Student: Which surface of the target does this binder cover? The target is a GNAT family N-acetyltransferase from the Terrabacteria group, possibly one domain of it, and the binder is a 64-residue minibinder.
Target sequence: MEDLRVRVATPADGEVIAAVLTASWGGTLMVGHSTVYDALELPALLAERDSEVVGLLTYALGRDGLEVVTLDATVPRIGVGSALLAAAADTARDAGAERVWLVTTNDNLDALRFYQRRGMRIVDVSPGAVDAARSLKPSIPATGAYGIPLHDEITLELRL
Starting binder sequence: LVTDYKIEIYNEYIHLGKRMVEVRVYHDGITFTHPLEKKEGVTYEQVLEKSAKKFNRVYARLQQ

This is the structural model for those sequences.
Amino acid sequence: MEDLRVRVATPADGEVIAAVLTASWGGTLMVGHSTVYDALELPALLAERDSEVVGLLTYALGRDGLEVVTLDATVPRIGVGSALLAAAADTARDAGAERVWLVTTNDNLDALRFYQRRGMRIVDVSPGAVDAARSLKPSIPATGAYGIPLHDEITLELRL
Amino acid sequence: LVTDYKIEIYNEYIHLGKRMVEVRVYHDGITFTHPLEKKEGVTYEQVLEKSAKKFNRVYARLQQ
Repeated sequence: MEDLRVRVATPADGEVIAAVLTASWGGTLMVGHSTVYDALELPALLAERDSEVVGLLTYALGRDGLEVVTLDATVPRIGVGSALLAAAADTARDAGAERVWLVTTNDNLDALRFYQRRGMRIVDVSPGAVDAARSLKPSIPATGAYGIPLHDEITLELRL
Repeated sequence: LVTDYKIEIYNEYIHLGKRMVEVRVYHDGITFTHPLEKKEGVTYEQVLEKSAKKFNRVYARLQQ
């Protein structure tokens, strides 16, 4: 049974973080809820297996909780997403935040299933928000997972 | 260079033993945000200047 460990990223991790973000998102700039982040500049958690990075979570602490900005598992079905989300919740509690929250898109059915099964609840839907984000970041594709046209943002939260 | 933005220190907090500042830059209905460490001896004016430069680099990258 291989050990999966989550640790806090340090500046030495910058290259691997940039590589994961680029492979997953085409770059480090993330747009959502009328907000732009450079995810490379955010605090991050890394999941490792045998000293190999297998997952990344970037987050932003704010007045309204810990926002998960990106969550990536590069190796499926070994619990990377669950371990990262649990570590983010611990990070949020330690920081005194009242919730963990995130925005996903209308096409991302796997994320919706994943987050809801882990106790997150939908708290908002913003129809057309992806269309607006595409005006700012034209590289956002017109079609997403399962061939579903990308249009809408969905906000989920876990109260702590 | 974009010069018609609003900028503010939105939040200050301690995280992972570091004094952090969340700077927000507002331009054309969009919020650009990033946390910065507030190191001893660095003024808030210097933090805002660094953030404005970073905003301009990010904005240019979005336009590519």

Tutor: It covers a patch built mostly from target strands, including Leu29, Val36, Tyr37, Asp38, Tyr59 and Leu61, with the end of a helix at Ser135 and Leu136 alongside. The patch is largely greasy, with acidic spots at Asp38 and Glu41. The binder lays two strands and a helix on it. In strand 1, Tyr13 and His15 meet the target's Leu61 and Tyr59. In strand 3, Thr31 pairs backbone to backbone with the target's Ser34 and Val36. On the helix, Leu62 rests on Leu29, Val36, Leu136 and Lys137, while Lys54 and Arg61 form salt bridges with Glu41 and Asp38. Structures and binding outcomes here all come from computation; none has been measured.

Student: Take I30F, in the binder's strand 3. Is its effect on binding an increase, a decrease or no change?

Tutor: A predicted increase, so this candidate becomes the parent. Ile30 touches the target's Ser34 and Leu136. Phe30 keeps both and adds Ala133, and the binder's Phe32 and Tyr59 now reach Leu136 too. A likely reason is that the larger nonpolar side chain covers more of this greasy surface.

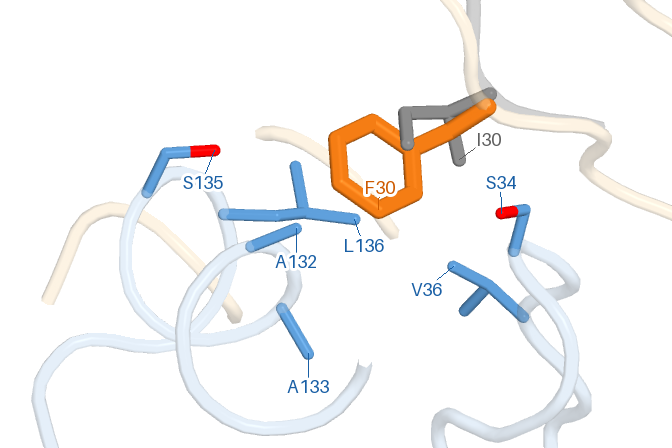
I30F in close-up, with the old side chain gray, the new one orange and target residues including Ser34, Ala133 and Leu136 in blue. These views use one predicted model apiece and draw its polar contacts as dashes; the discussion ignores those that don't recur across predictions.

Student: What happens to binding when the binder carries Y13E in strand 1 together with L62M on the helix?

Tutor: Binding probably deteriorates, and the parent stays. Tyr13 packs against the target's Leu61, whereas Glu13 hardly meets it. Met62 keeps all of Leu62's contacts. The visible loss is therefore at position 13, where a charged side chain plausibly suits a leucine poorly, but the pair is not separated, so neither substitution can be blamed outright.

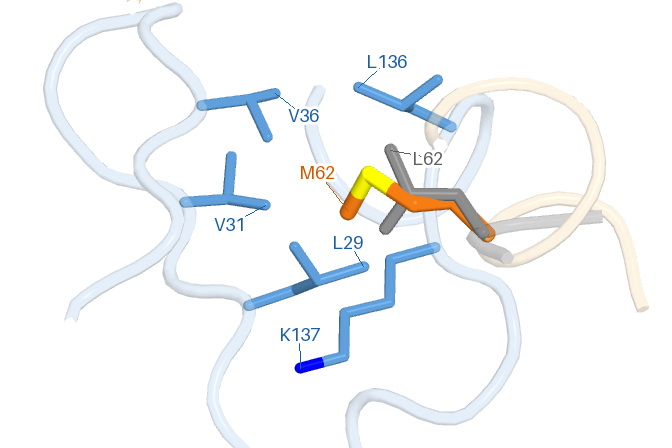
L62M in close-up, with the target's Leu29, Val36, Leu136 and Lys137.

Student: Now L62Y alone, at that same helix position. Would you expect it to loosen the binder's hold?

Tutor: Yes, the predicted hold loosens by a large margin, and the parent is kept. Tyr62 still touches Leu29, Val36, Leu136 and Lys137, as Leu62 does. What disappears is next door: the binder's Arg61 loses its hydrogen bond to Thr28 and its salt bridge with Asp38. Tyrosine's greater bulk may disturb the neighborhood, though the contacts alone don't settle why the drop is so large.

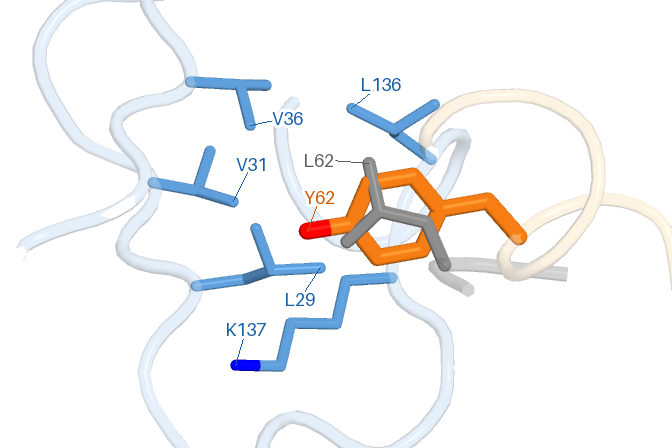
L62Y in close-up, with the target's Leu29, Val36, Leu136 and Lys137.

Student: K54E and R61E reverse two charges on the helix. Does the pair reduce binding?

Tutor: No, binding is predicted to hold at about the parent's level, and the parent stays. Lys54 gives up its salt bridge with the target's Glu41, and Glu54 sits near Asp38, a like charge. Glu61 keeps the packing on Leu29 but loses Arg61's hydrogen bond to Thr28 and salt bridge with Asp38. In partial exchange, the binder's Arg57 forms a salt bridge with Asp38, and the Gln63 side chain hydrogen-bonds to the backbone of Ser135. Those gains may offset the losses.

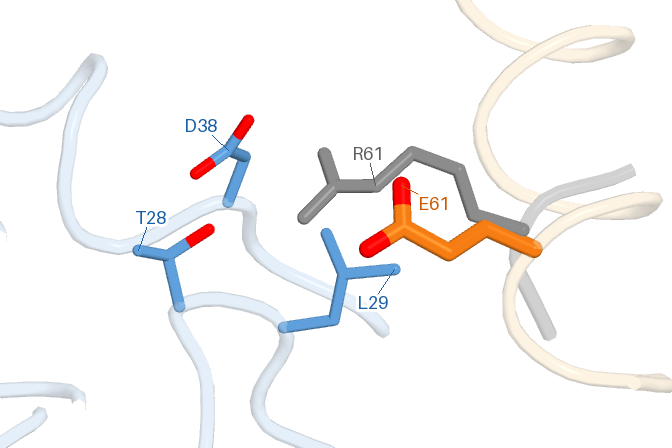
R61E in close-up, with the target's Thr28, Leu29 and Asp38.

Student: How does the candidate with N11Y in strand 1 and V58F on the helix compare with the parent in affinity?

Tutor: It falls far short of the parent in the predictions, so it is not carried forward. Tyr11 gains packing on the target's Gly62 and Arg63, where Asn11 has only a marginal touch on Arg63. On the helix, Val58 packs on Leu29, but Phe58 lies against Asp38 instead, and the binder's Leu62 loses Val36 and Lys137. A purely nonpolar ring beside an acidic residue is a plausible mismatch, though the two substitutions are tested only together.

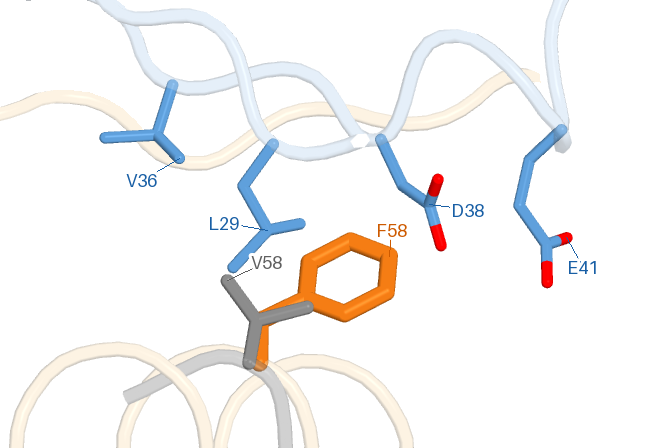
V58F in close-up, with the target's Leu29, Val36, Asp38 and Glu41.

Student: If K54L were made, swapping the helix lysine for a nonpolar residue, would the binder lose grip?

Tutor: No, its predicted grip stays about the same, and the parent is unchanged. Lys54 has a salt bridge with the target's Glu41; Leu54 has no lasting contact with the target at all. The likely inference is that this salt bridge contributes little overall, perhaps because charged groups give up contact with water to pair.

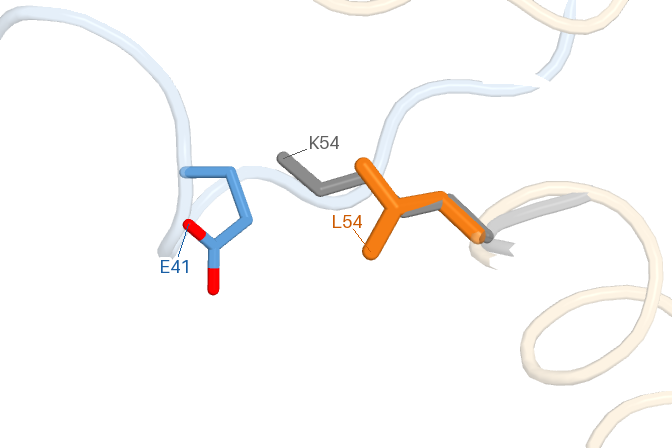
K54L in close-up, with the target's Glu41.

Student: Next is T31V, in the middle of strand 3. Increased, decreased or unchanged?

Tutor: Unchanged, as far as the predictions can tell, so the parent stays. The backbone hydrogen bonds with the target's Ser34 and Val36 remain, since they don't depend on the side chain. Val31 adds packing on Thr35, but that small nonpolar contact apparently isn't worth much.

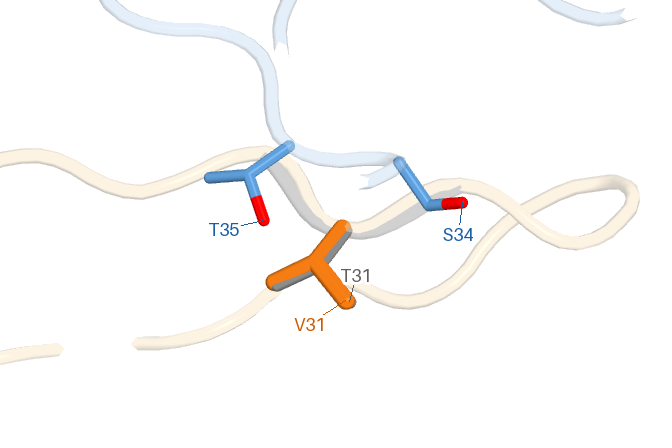
T31V in close-up, with the target's Ser34 and Thr35.

Student: And T31L, a longer nonpolar side chain at the same place: what happens to binding?

Tutor: Binding probably stays level, and the parent is retained. Leu31 does what Val31 does: it preserves the backbone pairing with Ser34 and Val36 and touches Thr35. The extra size seems to bring no clear benefit.

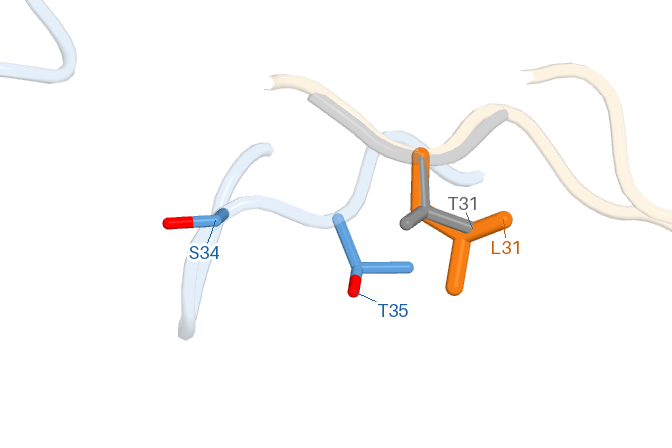
T31L in close-up, with the target's Ser34 and Thr35.

Student: T33P in strand 3 comes with Q63R near the end of the helix. Would this pair loosen the hold?

Tutor: No, it is predicted to tighten it, and both substitutions enter the parent. Thr33 packs on the target's Tyr37 and shares a backbone hydrogen bond with Val36. Proline has no backbone N-H, and that bond is gone, but Pro33 packs on both Thr35 and Tyr37. Gln63 has no lasting contact in the parent, while the Arg63 side chain hydrogen-bonds to the backbone of Ser135 and Leu136. Either change might supply the gain; this candidate can't say which.

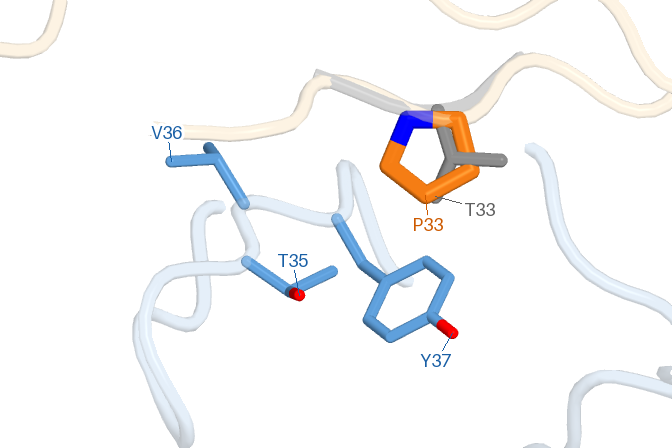
T33P in close-up, with the target's Thr35, Val36 and Tyr37.

Student: With that parent, consider V58Y and R63T, both on the helix. Do they reduce binding?

Tutor: No, predicted binding holds, and the parent stays. Tyr58 keeps Val58's packing on the target's Leu29 and adds packing and a hydrogen bond to Asp38. Against that, Thr63 only grazes Leu136 and lacks Arg63's hydrogen bonds, the binder's Phe32 loses Leu136, and Arg61 loses its salt bridge with Asp38. A polar hydroxyl near Asp38 is a reasonable match, and it may balance what is lost.

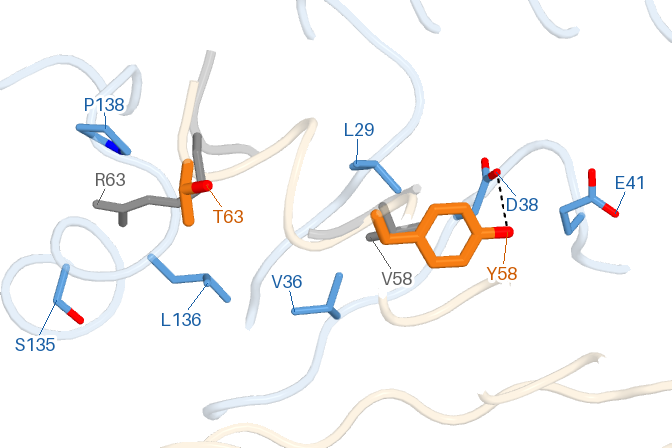
V58Y and R63T in close-up, with target residues including Leu29, Asp38, Ser135 and Leu136.

Student: Y59F removes one hydroxyl from the helix. How does it compare with the parent in affinity?

Tutor: It closely matches the parent in the predictions and is not carried forward. Tyr59 packs on the target's Leu136, and so does Phe59. The ring is what touches the leucine, so losing the hydroxyl plausibly costs nothing noticeable.

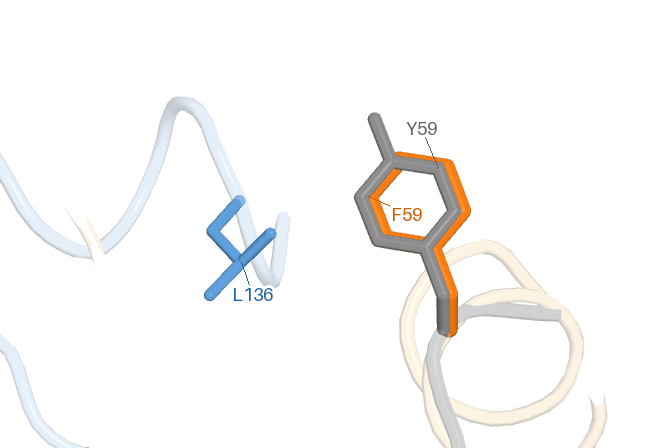
Y59F in close-up, with the target's Leu136.

Student: F30L returns position 30 to an aliphatic side chain. Would that candidate lose grip?

Tutor: No, its predicted grip is about the same, and the parent stays. Leu30 keeps Ser34 and Leu136 but loses Ala133. Around it, the binder's Phe32 and Tyr59 lose Leu136, and Leu62 loses Leu29. With so many contacts gone, a level result isn't explained by the contact list. It does suggest that an aromatic ring is not strictly required here.

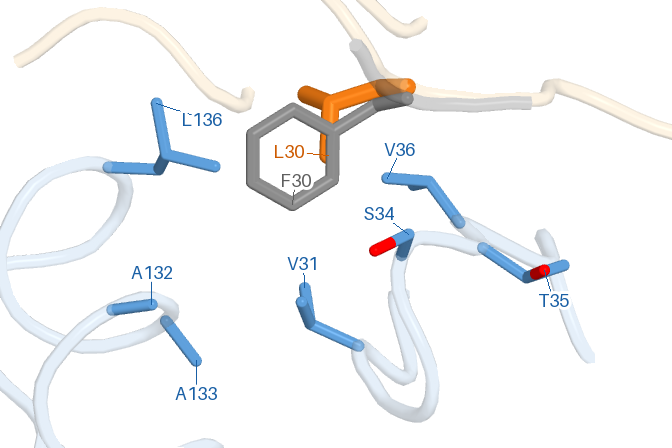
F30L in close-up, with target residues including Ser34, Ala133 and Leu136.

Student: F32Y in strand 3 with R63A on the helix: increased, decreased or unchanged?

Tutor: Unchanged by prediction, so the parent remains. Tyr32 keeps Phe32's packing on the target's Val36 but not on Leu136. Ala63 loses Arg63's hydrogen bonds to the backbone of Ser135 and Leu136. The binder's Phe30 picks up Val36, which may make up part of the difference.

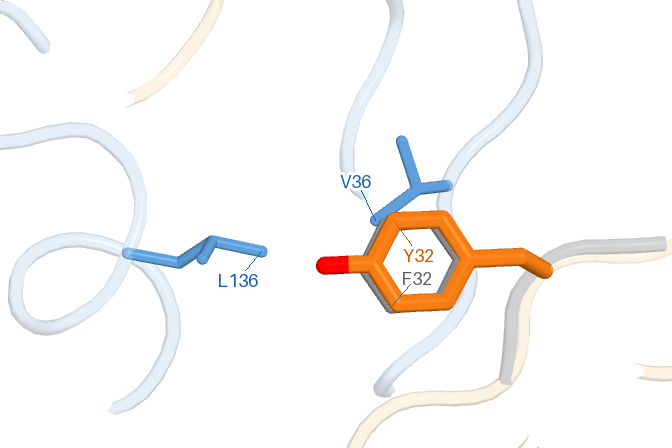
F32Y in close-up, with the target's Val36 and Leu136.

Student: What happens to binding when H15F in strand 1 joins F32M in strand 3?

Tutor: Binding probably deteriorates badly, and the parent is kept. His15 hydrogen-bonds to the target's Tyr59 and packs on Tyr59 and Leu61. Phe15 can't make a side-chain hydrogen bond; it packs on Tyr59 and Pro43 instead. Met32 has only slight contact with Val36 and none with Leu136, and the binder's Tyr13 comes off Leu61. The damage spans both strands, so the share due to each substitution is unknown.

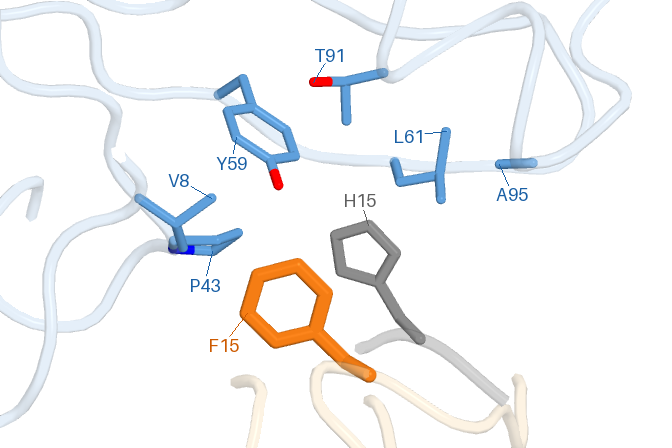
H15F in close-up, with target residues including Pro43, Tyr59 and Leu61.

Student: F30T puts a small polar residue at position 30, alongside R61E. Would you expect the hold to loosen?

Tutor: No, the predicted hold is about unchanged, and the parent stays. Thr30 retains only Leu136, losing Ser34 and Ala133, and the binder's Phe32 also loses Leu136. Glu61 keeps Leu29 but not Arg61's links to Thr28 and Asp38. The binder's His34 gains packing on Glu41, yet that one contact hardly accounts for a level result.

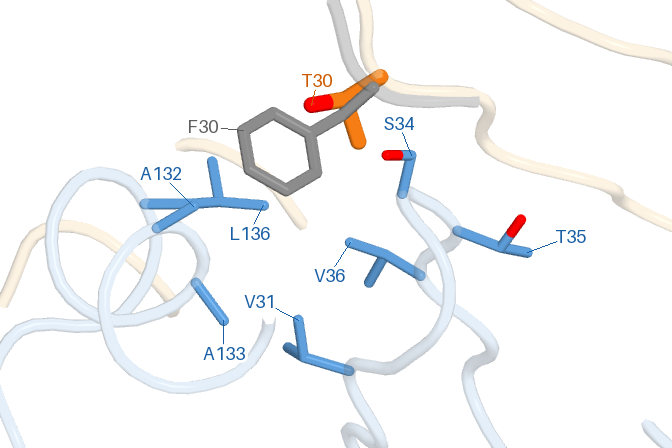
F30T in close-up, with target residues including Ser34, Ala133 and Leu136.

Student: Does R63K, which keeps the positive charge, reduce binding?

Tutor: No, binding is predicted to hold, with the parent unchanged. The Lys63 side chain hydrogen-bonds to the backbone of Ser135 but not of Leu136, whereas Arg63 reaches both. The second hydrogen bond therefore seems to add little.

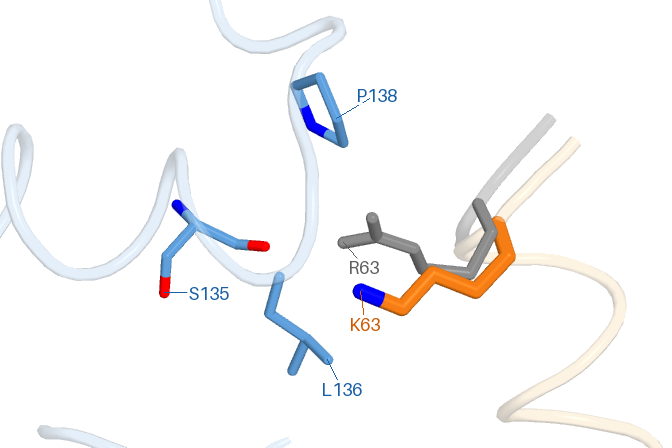
R63K in close-up, with the target's Ser135, Leu136 and Pro138.

Student: R61Q tests the helix arginine by itself. How does its affinity compare with the parent's?

Tutor: It is computed to be about equal, and the parent stays. Gln61 keeps the packing on the target's Leu29 but loses both the hydrogen bond to Thr28 and the salt bridge with Asp38. With no other substitution involved, those polar links look dispensable in the predictions. Losing them is thus a weak explanation for the large drop with L62Y.

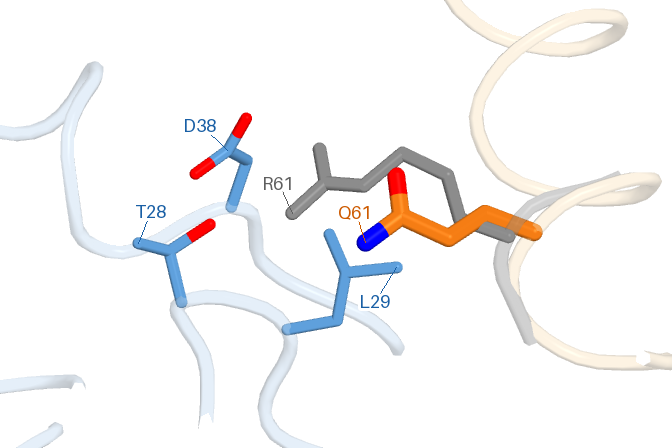
R61Q in close-up, with the target's Thr28, Leu29 and Asp38.

Student: T31L comes up again, now beside Pro33 and Arg63. Would it lose grip in this setting?

Tutor: No, the predicted grip again stays about the same, and the parent is retained. Leu31 keeps the backbone pairing with Ser34 and Val36 and adds Thr35, exactly as before. The added contact seems to matter little in either background.

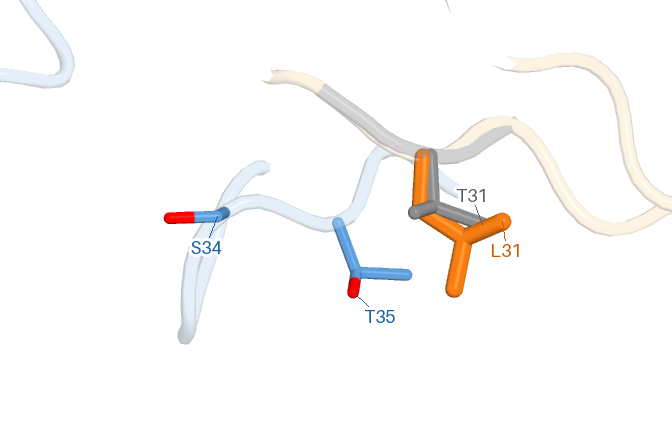
T31L in close-up, now in the newer parent, with the target's Ser34 and Thr35.

Student: Then L16M, in a binder loop, with F32Y in strand 3. How would you classify the effect?

Tutor: Unchanged, by prediction, and the parent stands. Met16 packs on the target's Val8, where Leu16 only brushes Val8 and Tyr59. Tyr32 keeps Val36 and loses Leu136. A small gain and a small loss may cancel.

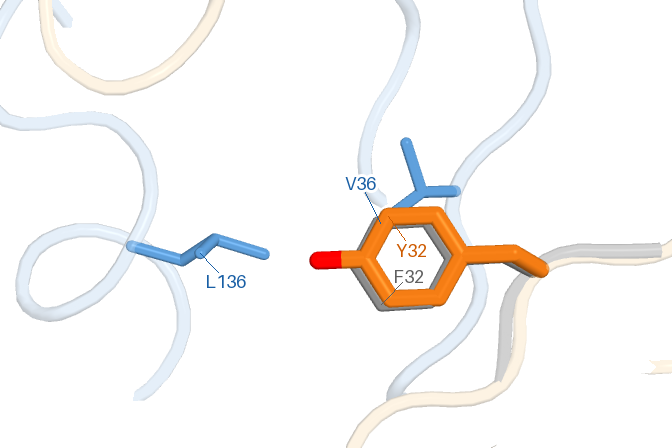
F32Y in close-up, here from the candidate with L16M, with the target's Val36 and Leu136.

Student: So which design is the best overall?

Tutor: The parent carrying I30F, T33P and Q63R, which is predicted to bind far better than the starting design.
Final binder sequence: LVTDYKIEIYNEYIHLGKRMVEVRVYHDGFTFPHPLEKKEGVTYEQVLEKSAKKFNRVYARLRQ

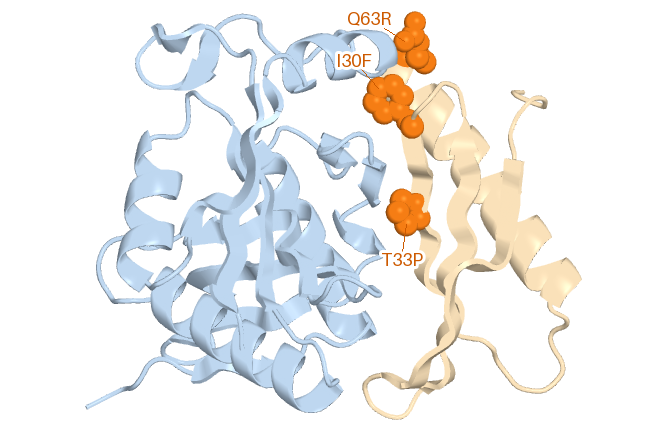
The whole final complex, with the target pale blue, the binder pale orange, and the side chains that differ from the start shown as orange spheres.

Student: What, then, does this target want from a binder?

Tutor: The predictions favor a nonpolar face on the greasy patch, held at a few key places. At position 62, keep leucine, which spans Leu29, Val36, Leu136 and Lys137; avoid tyrosine. Methionine makes the same contacts but is tried only beside Y13E. In strand 1, keep Tyr13 on Leu61 and His15 on Tyr59 and Leu61. Glutamate at 13 and phenylalanine at 15 each appear in losing pairs, so the warning is sensible but not isolated.

At position 30, phenylalanine improves on isoleucine, yet leucine alone, and threonine beside R61E, stay level with it, so bulk there helps without being a firm rule. At 32, an aromatic ring is the safer choice: tyrosine holds in both its pairings, while methionine appears only in a badly losing one. At 58, valine works and tyrosine is tolerated beside R63T; phenylalanine is suspect, though N11Y accompanies it.

Strand 3 should keep its backbone pairing at Thr31, where the side chain itself is flexible. Pro33 and Arg63 arrive together with a gain, and proline's own share stays unknown. Lysine does as well as arginine at 63, and the threonine and alanine pairs also hold, so Arg63 looks helpful at most. Finally, don't lean on the salt bridges to Glu41 and Asp38: the predictions barely change when Lys54 or Arg61 is replaced. Fit against the nonpolar surface deserves attention first.